A nanobody against chloroplastic protease Do-like 8

A phenylalanine in a loop of the target was the most distinctive residue of this site, and the starting nanobody surrounded it with side chains. The target was protease Do-like 8 from flowering-plant chloroplasts, possibly just one domain of it. All structures and binding effects described here were computed, and none was measured.

Target sequence: MSYACQVVRAGLNIEIAPDLIANQLNVRNGALILQVPGNSLAAKAGLLPTTRGFAGNIVLGDIIEAVDGKPVRSKADLYKALDNYNIGDEVRLKIRRGNENMELSIALEEKDS

Starting nanobody: QVQLVESGGGLVQAGGSLRLACIASGRTKSFLEMAWFRQAPGKEREFVAAINIFGGQPYYGESVKGRFTISRDNAKNTVYLQMNRLKPEDTAVYFCAAMRFYRGGGGSPRPDIFWGQGTQVTVSS

In silico complex, binder last:
């Protein structure tokens, strides 16, 4: 008997900076968001991507520092923190936005490859 | 539905000072950055200064560094431009601008940019 079984994983549908890029942008702790697709639940929840400002300056996006109280120090920590969740689960993200800290709730989506 | 209204322009002698204000109204919670631009007759619009709503150091155009200071009052949704040691070359219409990156619900991935109507600053010799 042969099964074509695929584990469908839950995620945020966002692009997180690789550690090298985050380090170059002086983000030493947390998971830096680079991109947030316009049709994502992350966009609807108000997560912000990294972008360029009026002077061509880099405006850092949101930095995820915790998921439901579990610390996130890197991209890898974020993915590990989400491993045990299902699509549709709601998580509470602790984020840093510029010099401000805040929390956002967001439902998880089917993870894109 | 977003409105940006500039004030504080006028006529001033060279070496003088003016303080411009830009009051934002409407759906302003999602602003990321606000800025001042200026346009002199016959010239293209020029970046003057920008400030991040969530903190950080302001940015300045090279021609105004050390003379102009941008600041914000988030409680009043207002951004200021303090212009010191004004020169005749600073004569222009000064425009306030605001950048909103996301509009929840799947809008464009590009920022929305809003402009005020401008305020005239005239520096006489």
């Amino acid at each position: 008997m042969s099964y074509a079984c695929q584990v469908v994983r839950a995620g945020l549908n966002i692009e997180i900076a690789p550690d090298l890029i985050a380090n170059q942008l002086n983000v030493r702790n947390g998971a830096l968001i680079l991109q947030v697709p316009g049709n994502s639940l992350a966009a609807k929840a108000g997560l912000l991507p990294t972008t360029r400002g009026f002077a061509g300056n880099i405006v850092l996006g949101d930095i995820i520092e915790a998921v439901d109280g579990k610390p996130v120090r890197s991209k890898a920590d974020l993915y590990k923190a989400l491993d045990n969740y299902n699509i549709g689960d709601e998580v509470r993200l602790k984020i840093r936005r510029g010099n401000e800290n805040m929390e956002l709730s967001i439902a998880l989506e089917e993870k894109d490859s | 539905q977003v409105q940006l209204v500039e004030s504080g322009g006028g006529l001033v002698q060279a070496g003088g000072s003016l303080r411009l204000a830009c009051i934002a109204s409407g759906r302003t919670k999602s602003f990321l950055e606000m800025a001042w631009f200026r346009q002199a007759p016959g010239k293209e619009r020029e970046f003057v200064a920008a400030i991040n709503i969530f903190g950080g150091q302001p940015y300045y155009g090279e021609s105004v560094k050390g003379r102009f200071t941008i600041s914000r009052d988030n409680a009043k949704n207002t951004v200021y431009l303090q212009m010191n040691r004004l020169k005749p070359e600073d004569t222009a219409v000064y425009f306030c601008a605001a950048m909103r990156f996301y509009r929840g619900g799947g809008g464009s991935p590009r920022p929305d940019i809003f402009w005020g109507q401008g305020t005239q600053v005239t520096v006489s010799s």

Numbering runs sequentially along each chain, without an antibody scheme. The target's Phe54 lay against binder Glu33, Ala35, Phe37, Phe47, Ala97, Met99 and Ile113. Binder Glu33 also hydrogen-bonded to that residue's backbone and to target Asn57, while binder Tyr59 rested on target Ala55 and Asn57. The nanobody had its own Phe54, in CDR2, beside target Arg97. All mutations were in the binder, each set made on the current lead, initially this starting design.

Relative to the start, G55V, G107E and P109V made the predicted interaction stronger. In CDR3, Pro109 had made no steady contact, whereas Val109 nestled against target Val36, Ala43 and Pro49 and formed a backbone hydrogen bond with Val36. Valine offers the backbone NH that proline lacks, which probably helped. Glu107 bonded backbone to backbone with target Gly38, and Val55 in CDR2 settled against target Gly98 and Asn99, although binder Phe54 lost its bond to Asn99. All three mutations were carried forward as the current lead.

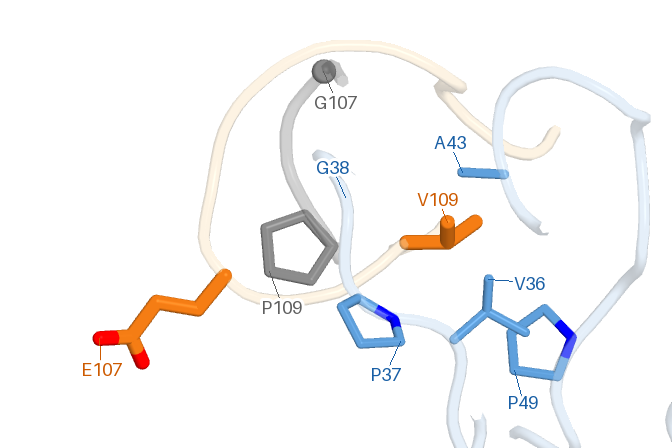
P109V and G107E near target Val36, Gly38, Ala43 and Pro49, with old side chains gray, new ones orange and target residues blue. The close-ups each come from a single predicted structure, whose polar contacts are dashed; a bond that most other predictions lack is treated as absent in the text.

With M99A, R103Y and G106D, all in CDR3, the binder was predicted to hold the target less firmly. Ala99 still met target Phe54 but no longer reached Gly53. Tyr103 replaced arginine's glancing contacts with a closer one to target Ala43, while Asp106 lost glycine's light touch on target Gly38 and Asn39. The current lead stayed.

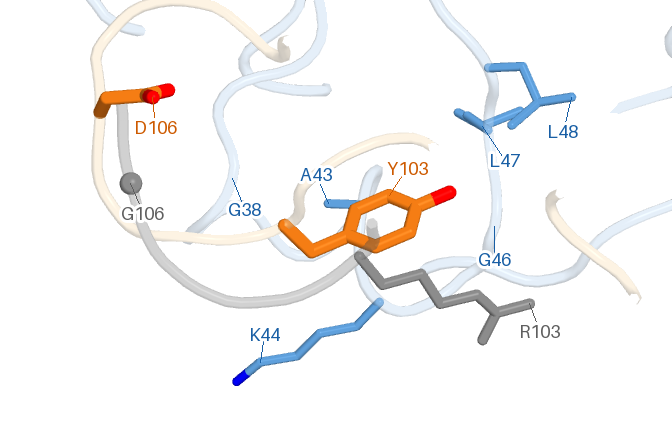
R103Y and G106D with target Gly38, Ala43, Lys44 and Leu48.

Where F101Y, Y102R, R103Y and I113V were made, predicted affinity was roughly preserved. Tyr101 kept phenylalanine's contacts with target Leu48, Pro49 and Thr51 and added a hydrogen bond to the Pro49 backbone. Tyr103 bonded to the backbone of target Gly46, Val113 still met target Phe54, and position 102 remained out of contact. The extra bonds brought no net gain, and nothing was kept.

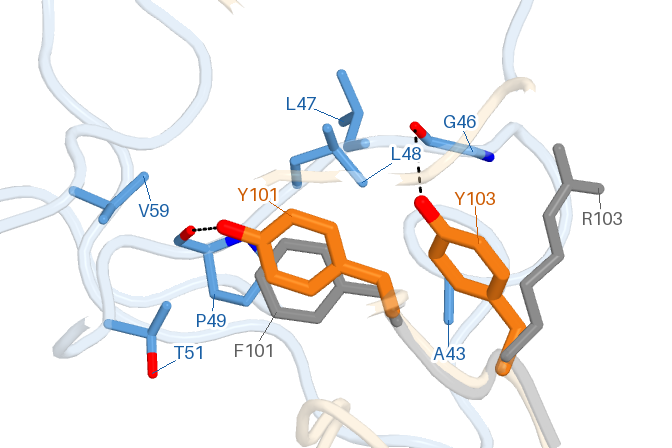
F101Y and R103Y with target Gly46, Leu48, Pro49 and Thr51.

The verdict on A35M, A50M and V109M was far poorer predicted binding. The binder could not be placed reliably, so its new contacts were unknown. Ala35 in CDR1 and Ala50 in CDR2 both bordered target Phe54, and long methionines may have filled the space its ring needed. Met109 could also have disturbed the contact with target Val36.

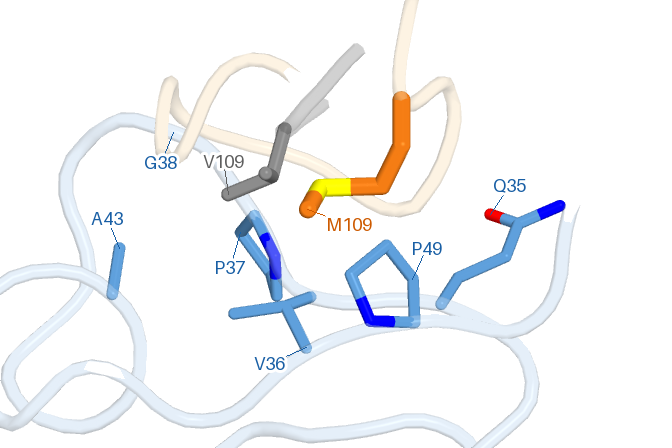
V109M, laid onto the earlier design's pose, with target Val36, Ala43 and Pro49.

Against the current lead, P58T, M99A and G104S left predicted binding essentially unchanged. Position 58 in CDR2 stayed out of contact, Ser104 only grazed target Gly38 and Asn39, and Ala99 again gave up target Gly53. Shortening Met99 thus seemed tolerable, hinting that the earlier loss with M99A owed more to its companions. None of these was adopted.

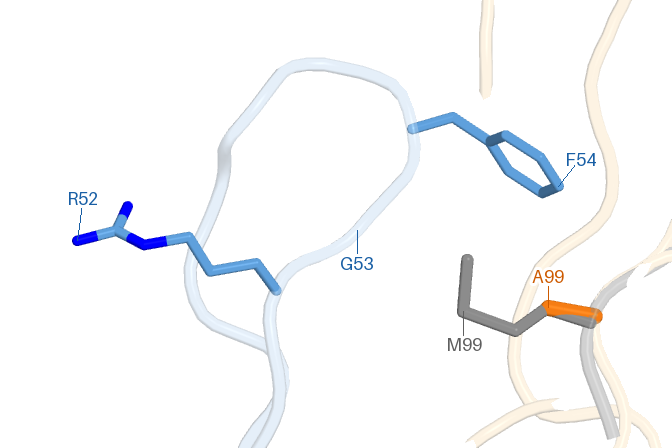
M99A beside target Arg52, Gly53 and Phe54.

F54I, V55L and F101L weakened the predicted interaction. Binder Phe54 had rested on target Leu48 and Arg97, but isoleucine only brushed Arg97 and Gly98. Leu55 lost target Asn99, Leu101 lost target Pro49 and Thr51, and Val109 lost its backbone bond. Branched aliphatic side chains apparently covered these surfaces less well than flat rings had.

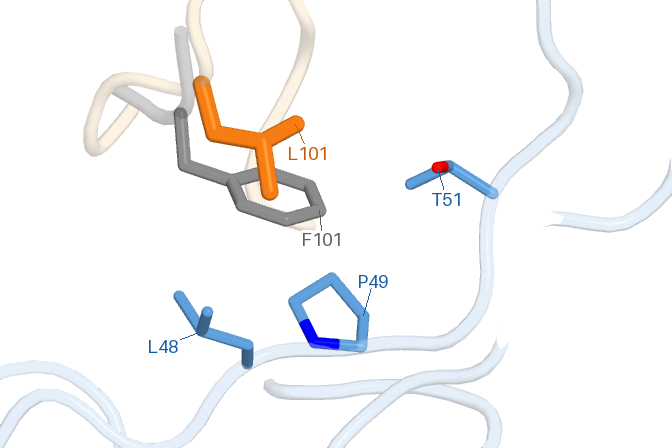
F101L with target Leu48, Pro49 and Thr51.

With Y59V, R103F, G105R and P111G, the modelled binder held the target less firmly. Val59 in CDR2 kept target Asn57 but lost Ala55, plausibly through shorter reach. Phe103 found target Pro49, Arg105 merely skimmed target Gly38 as glycine had, and Gly111 lost a faint contact with target Thr51. The backbone bond between binder Val109 and target Val36 disappeared here too.

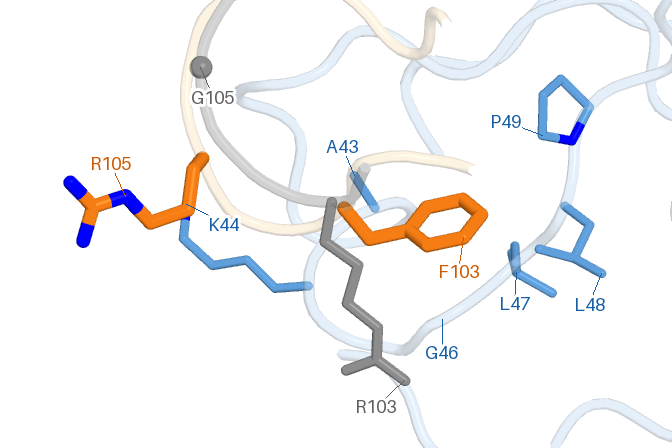
R103F and G105R with target Ala43, Leu48 and Pro49.

Where A35R, F54W, M99V and F101L were made, predicted affinity fell steeply. No dependable complex emerged. Arg35 would put a long, charged side chain where alanine had sat against target Phe54, a likely poor fit for a nonpolar pocket. The other mutations also altered contact residues, so the blame could not be assigned.

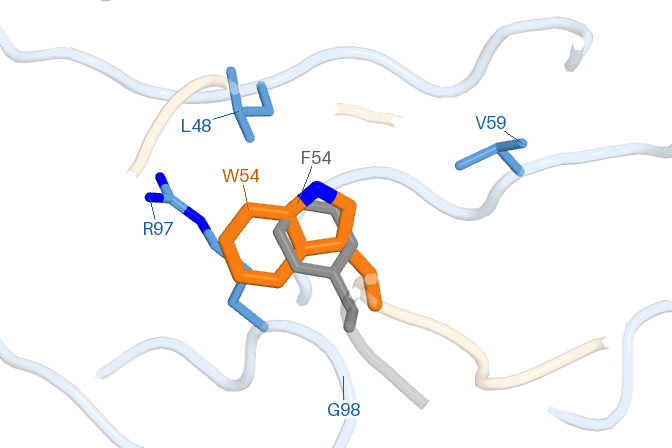
F54W with target Leu48, Val59, Arg97 and Gly98.

E33L, V55Y and Y59T came out with much poorer predicted binding. The binding geometry was uncertain, leaving only the old contacts to reason from. Leucine could not supply the side-chain hydrogen bonds of Glu33, in CDR1, to target Phe54 and Asn57. Threonine removed the ring beside target Ala55, and tyrosine added bulk near target Gly98.

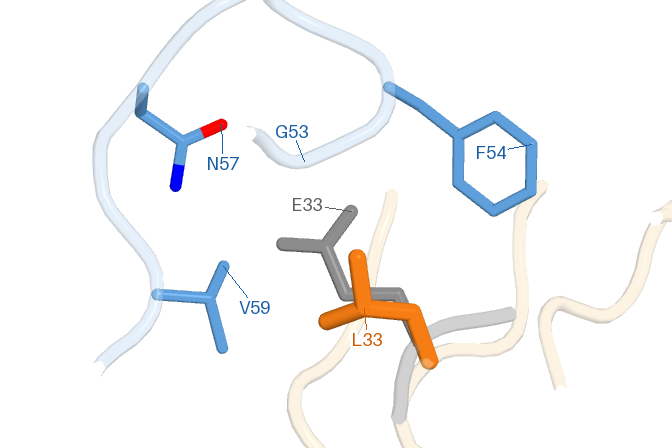
E33L with target Gly53, Phe54, Asn57 and Val59.

Against the current lead, E33K, F54M, E107Q and S108Y were predicted to give a far poorer binder. Again the model found no trustworthy arrangement. Lysine replaced Glu33's hydrogen-bond acceptor with a positively charged donor, probably ill suited to facing a backbone NH. Met54 also removed the ring beside target Arg97, and Tyr108 added bulk near target Gln35.

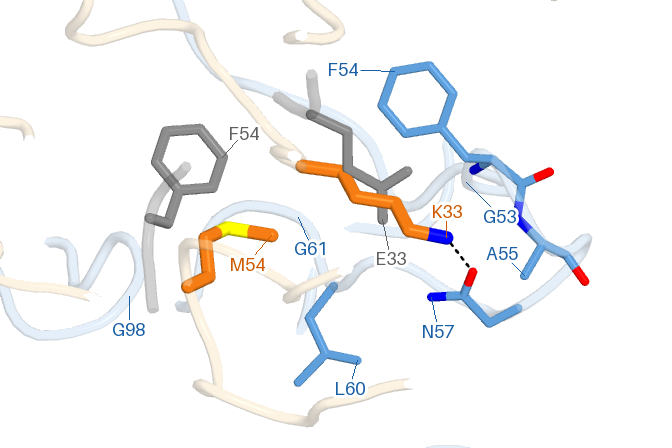
E33K and F54M with target Gly53, Phe54, Asn57 and Gly98.

Relative to the current lead, F101Y, Y102R and P111A strengthened the predicted interaction. Tyr101 again kept its ring contacts and bonded to the backbone of target Pro49, while neither Arg102 nor Ala111 touched the target steadily. The first two mutations had already appeared in a neutral design, so contacts did not explain the difference; removing proline may have relaxed CDR3. This became the current lead.

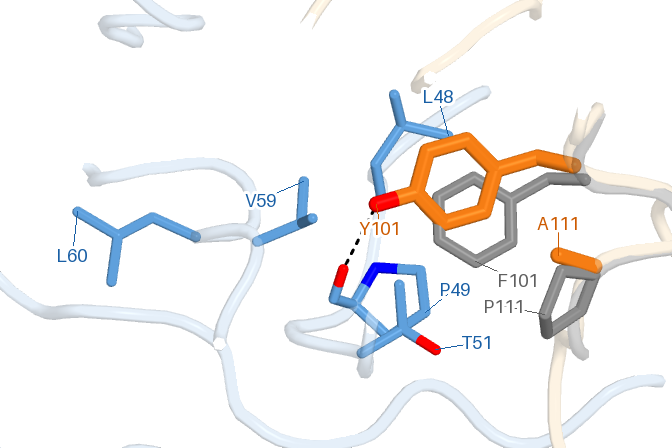
F101Y and P111A with target Leu48, Pro49 and Thr51.

With L32S, R103Y, G104S and G105P, the binder was predicted to hold the target more firmly. Tyr103 rested against target Ala43, which arginine had only brushed, Ser104 and Pro105 grazed target Asn39, and Ser32 in CDR1 loosened its contact with target Val59. Binder Ser108 gained a hydrogen bond to target Gln35 and binder Phe54 met target Leu48, although Tyr101 lost its bond and target Thr51, and Val109 lost target Ala43. Replacing glycines may have steadied the loop. All four mutations entered the current lead.

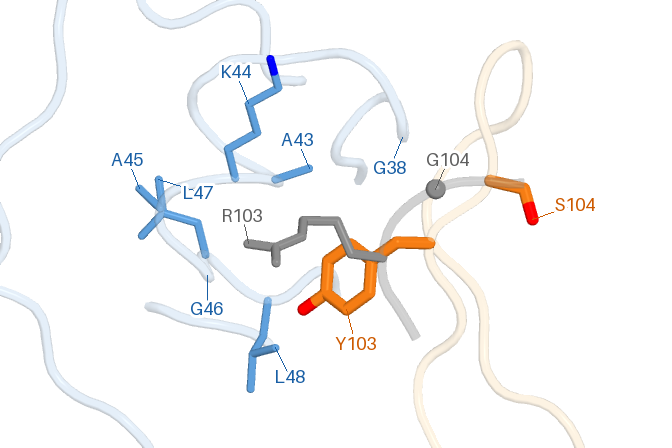
R103Y and G104S with target Gly38, Ala43, Gly46 and Leu48.

Where S32F, Y101F, G106E and E107Q were made, predicted affinity slipped. Phe32 lay against target Thr51 and Val59, but binder Glu33 and Phe54 both lost Val59, as though displaced. Phe101 added target Thr51, and Gln107 kept the backbone bond to target Gly38. Glu106 lost glycine's faint contact with target Asn39, echoing the earlier aspartate. The current lead stood.

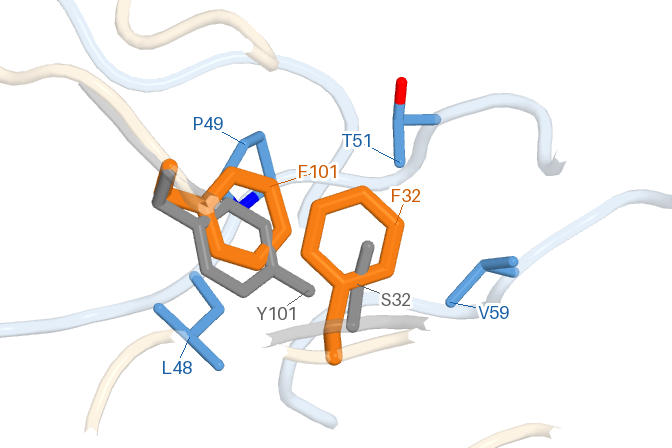
Y101F and S32F with target Leu48, Pro49, Thr51 and Val59.

For A35L, Y59F and Y103F, the result was far poorer predicted binding. The binder could not be docked with confidence. Both tyrosines lost only a hydroxyl, and neither had been hydrogen-bonding to the target. Leu35 was therefore the likeliest cause, since it would crowd target Phe54, as methionine and arginine presumably had.

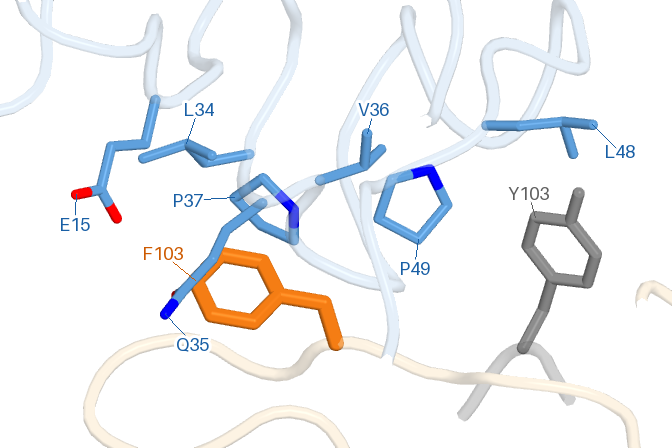
Y103F, laid onto the earlier design's pose, with target Val36, Pro37, Leu48 and Pro49.

Against the current lead, E33S, N52G and S104N were predicted to leave a much poorer binder. Ser33 still touched target Phe54 but lost glutamate's hydrogen bonds and its contacts with target Gly53 and Val59, probably because it was too short. Gly52 in CDR2 gave up a light contact with target Val59, and Asn104 behaved much like serine.

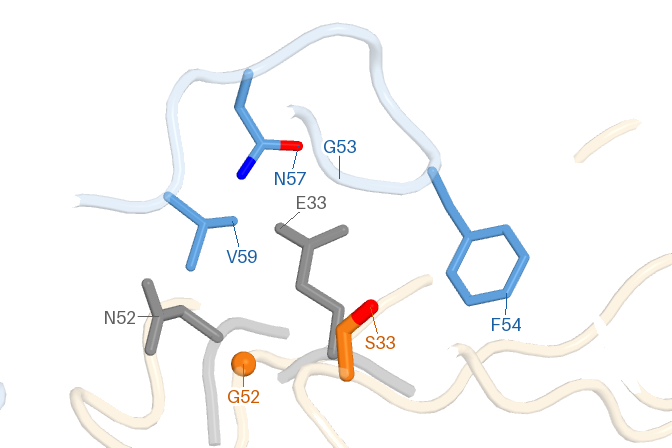
E33S and N52G with target Gly53, Phe54, Asn57 and Val59.

Y59N, Y101T and S108I made the predicted interaction much weaker. The binder shifted on the target. Asn59 only grazed target Ala55, Thr101 traded target Leu48 and Pro49 for Thr51 and a bond to the Arg52 backbone, and Ile108 lost the bond to target Gln35. Binder Glu33 let go of target Asn57, and binder Phe47 of target Phe54. The lost rings may have helped to fix the binder's orientation.

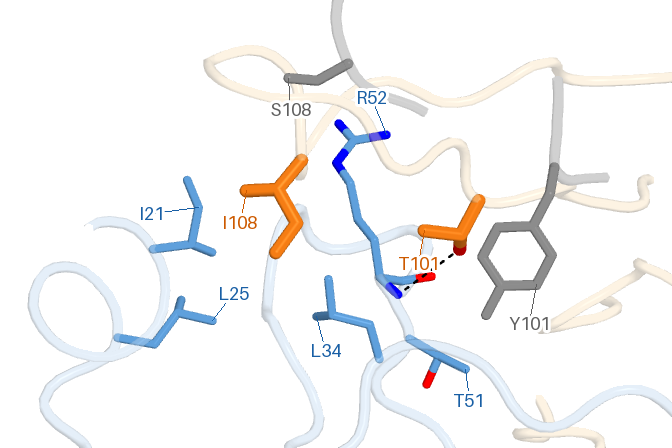
Y101T and S108I, with the old binder laid onto the new pose, near target Ile21, Leu25, Thr51 and Arg52.

With S32Y, E33Q and E107L, the modelled binder held the target far less firmly. Yet Gln33 kept glutamate's hydrogen bonds, losing only target Val59, and Tyr32 gained target Thr51 and a bond to the Arg52 backbone. Leu107 swapped its backbone bond to target Gly38 for one to Gln35 and met Pro37, while binder Ser108 lost its own bond to Gln35. These contacts did not explain so large a drop, though the loss of negative charge may have mattered.

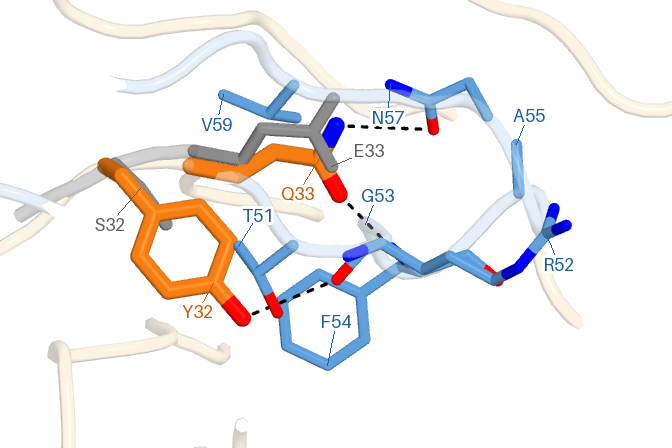
E33Q and S32Y with target Thr51, Arg52, Phe54 and Asn57.

Where Y59G, Y101V, S104N and S108F were made, predicted affinity dropped sharply. No reliable placement was found. The mutations removed the rings that had covered target Ala55, Asn57, Leu48 and Pro49, along with the hydroxyl that had bonded to target Gln35, and any of those losses could have contributed.

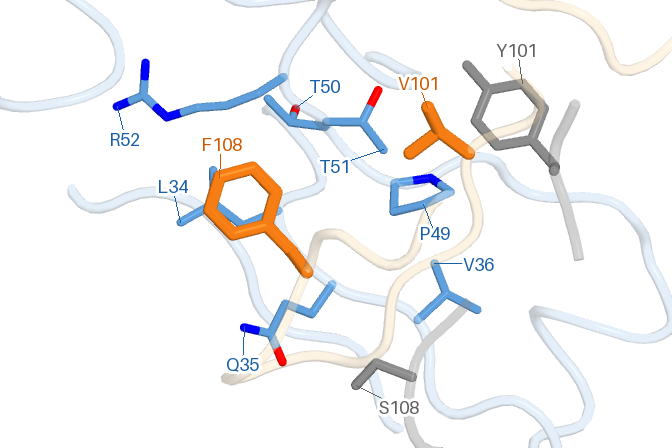
S108F and Y101V, laid onto the earlier design's pose, with target Gln35, Val36, Pro49 and Thr51.

The best design overall combined L32S, G55V, F101Y, Y102R, R103Y, G104S, G105P, G107E, P109V and P111A. It was predicted to bind far better than the start, with a confidently modelled interface.

Final nanobody: QVQLVESGGGLVQAGGSLRLACIASGRTKSFSEMAWFRQAPGKEREFVAAINIFVGQPYYGESVKGRFTISRDNAKNTVYLQMNRLKPEDTAVYFCAAMRYRYSPGESVRADIFWGQGTQVTVSS

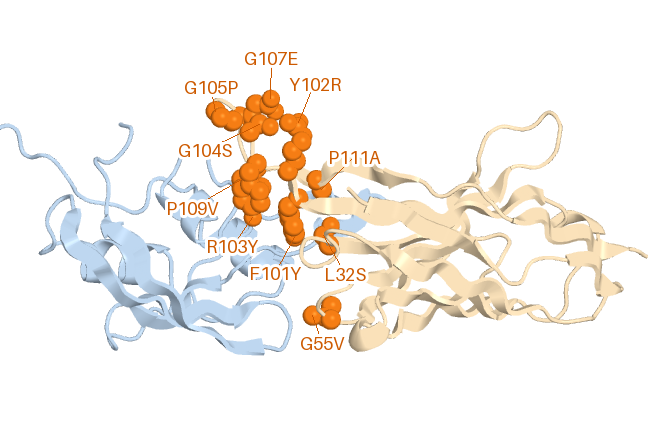
The whole final complex, with the target pale blue, the binder pale orange and side chains that differ from the start as orange spheres.

No mutation was tested alone, so the lessons rest on recurring patterns. Above all, the predictions favored a roomy, nonpolar pocket for target Phe54, with small alanines at binder positions 35 and 50 and a lining of Phe37, Phe47, Ala97, Met99 and Ile113. At its rim they favored Glu33, bonding to the target's Phe54 backbone and Asn57. They also favored rings: binder Phe54 against target Leu48 and Arg97, Tyr59 against target Ala55 and Asn57, and tyrosine or phenylalanine at 101 over target Leu48 and Pro49.

Further along CDR3, the predictions favored backbone bonds from Glu107 and Val109 to target Gly38 and Val36, with Ser108 bonding to target Gln35; in CDR2, Val55 suited target Gly98. They argued against enlarging Ala35, replacing Glu33 or Tyr59, trading the rings at 54 and 101 for nonaromatic side chains, and placing bulk at 32 or 108 or an acid at 106. Additional contacts alone did not guarantee stronger predicted binding.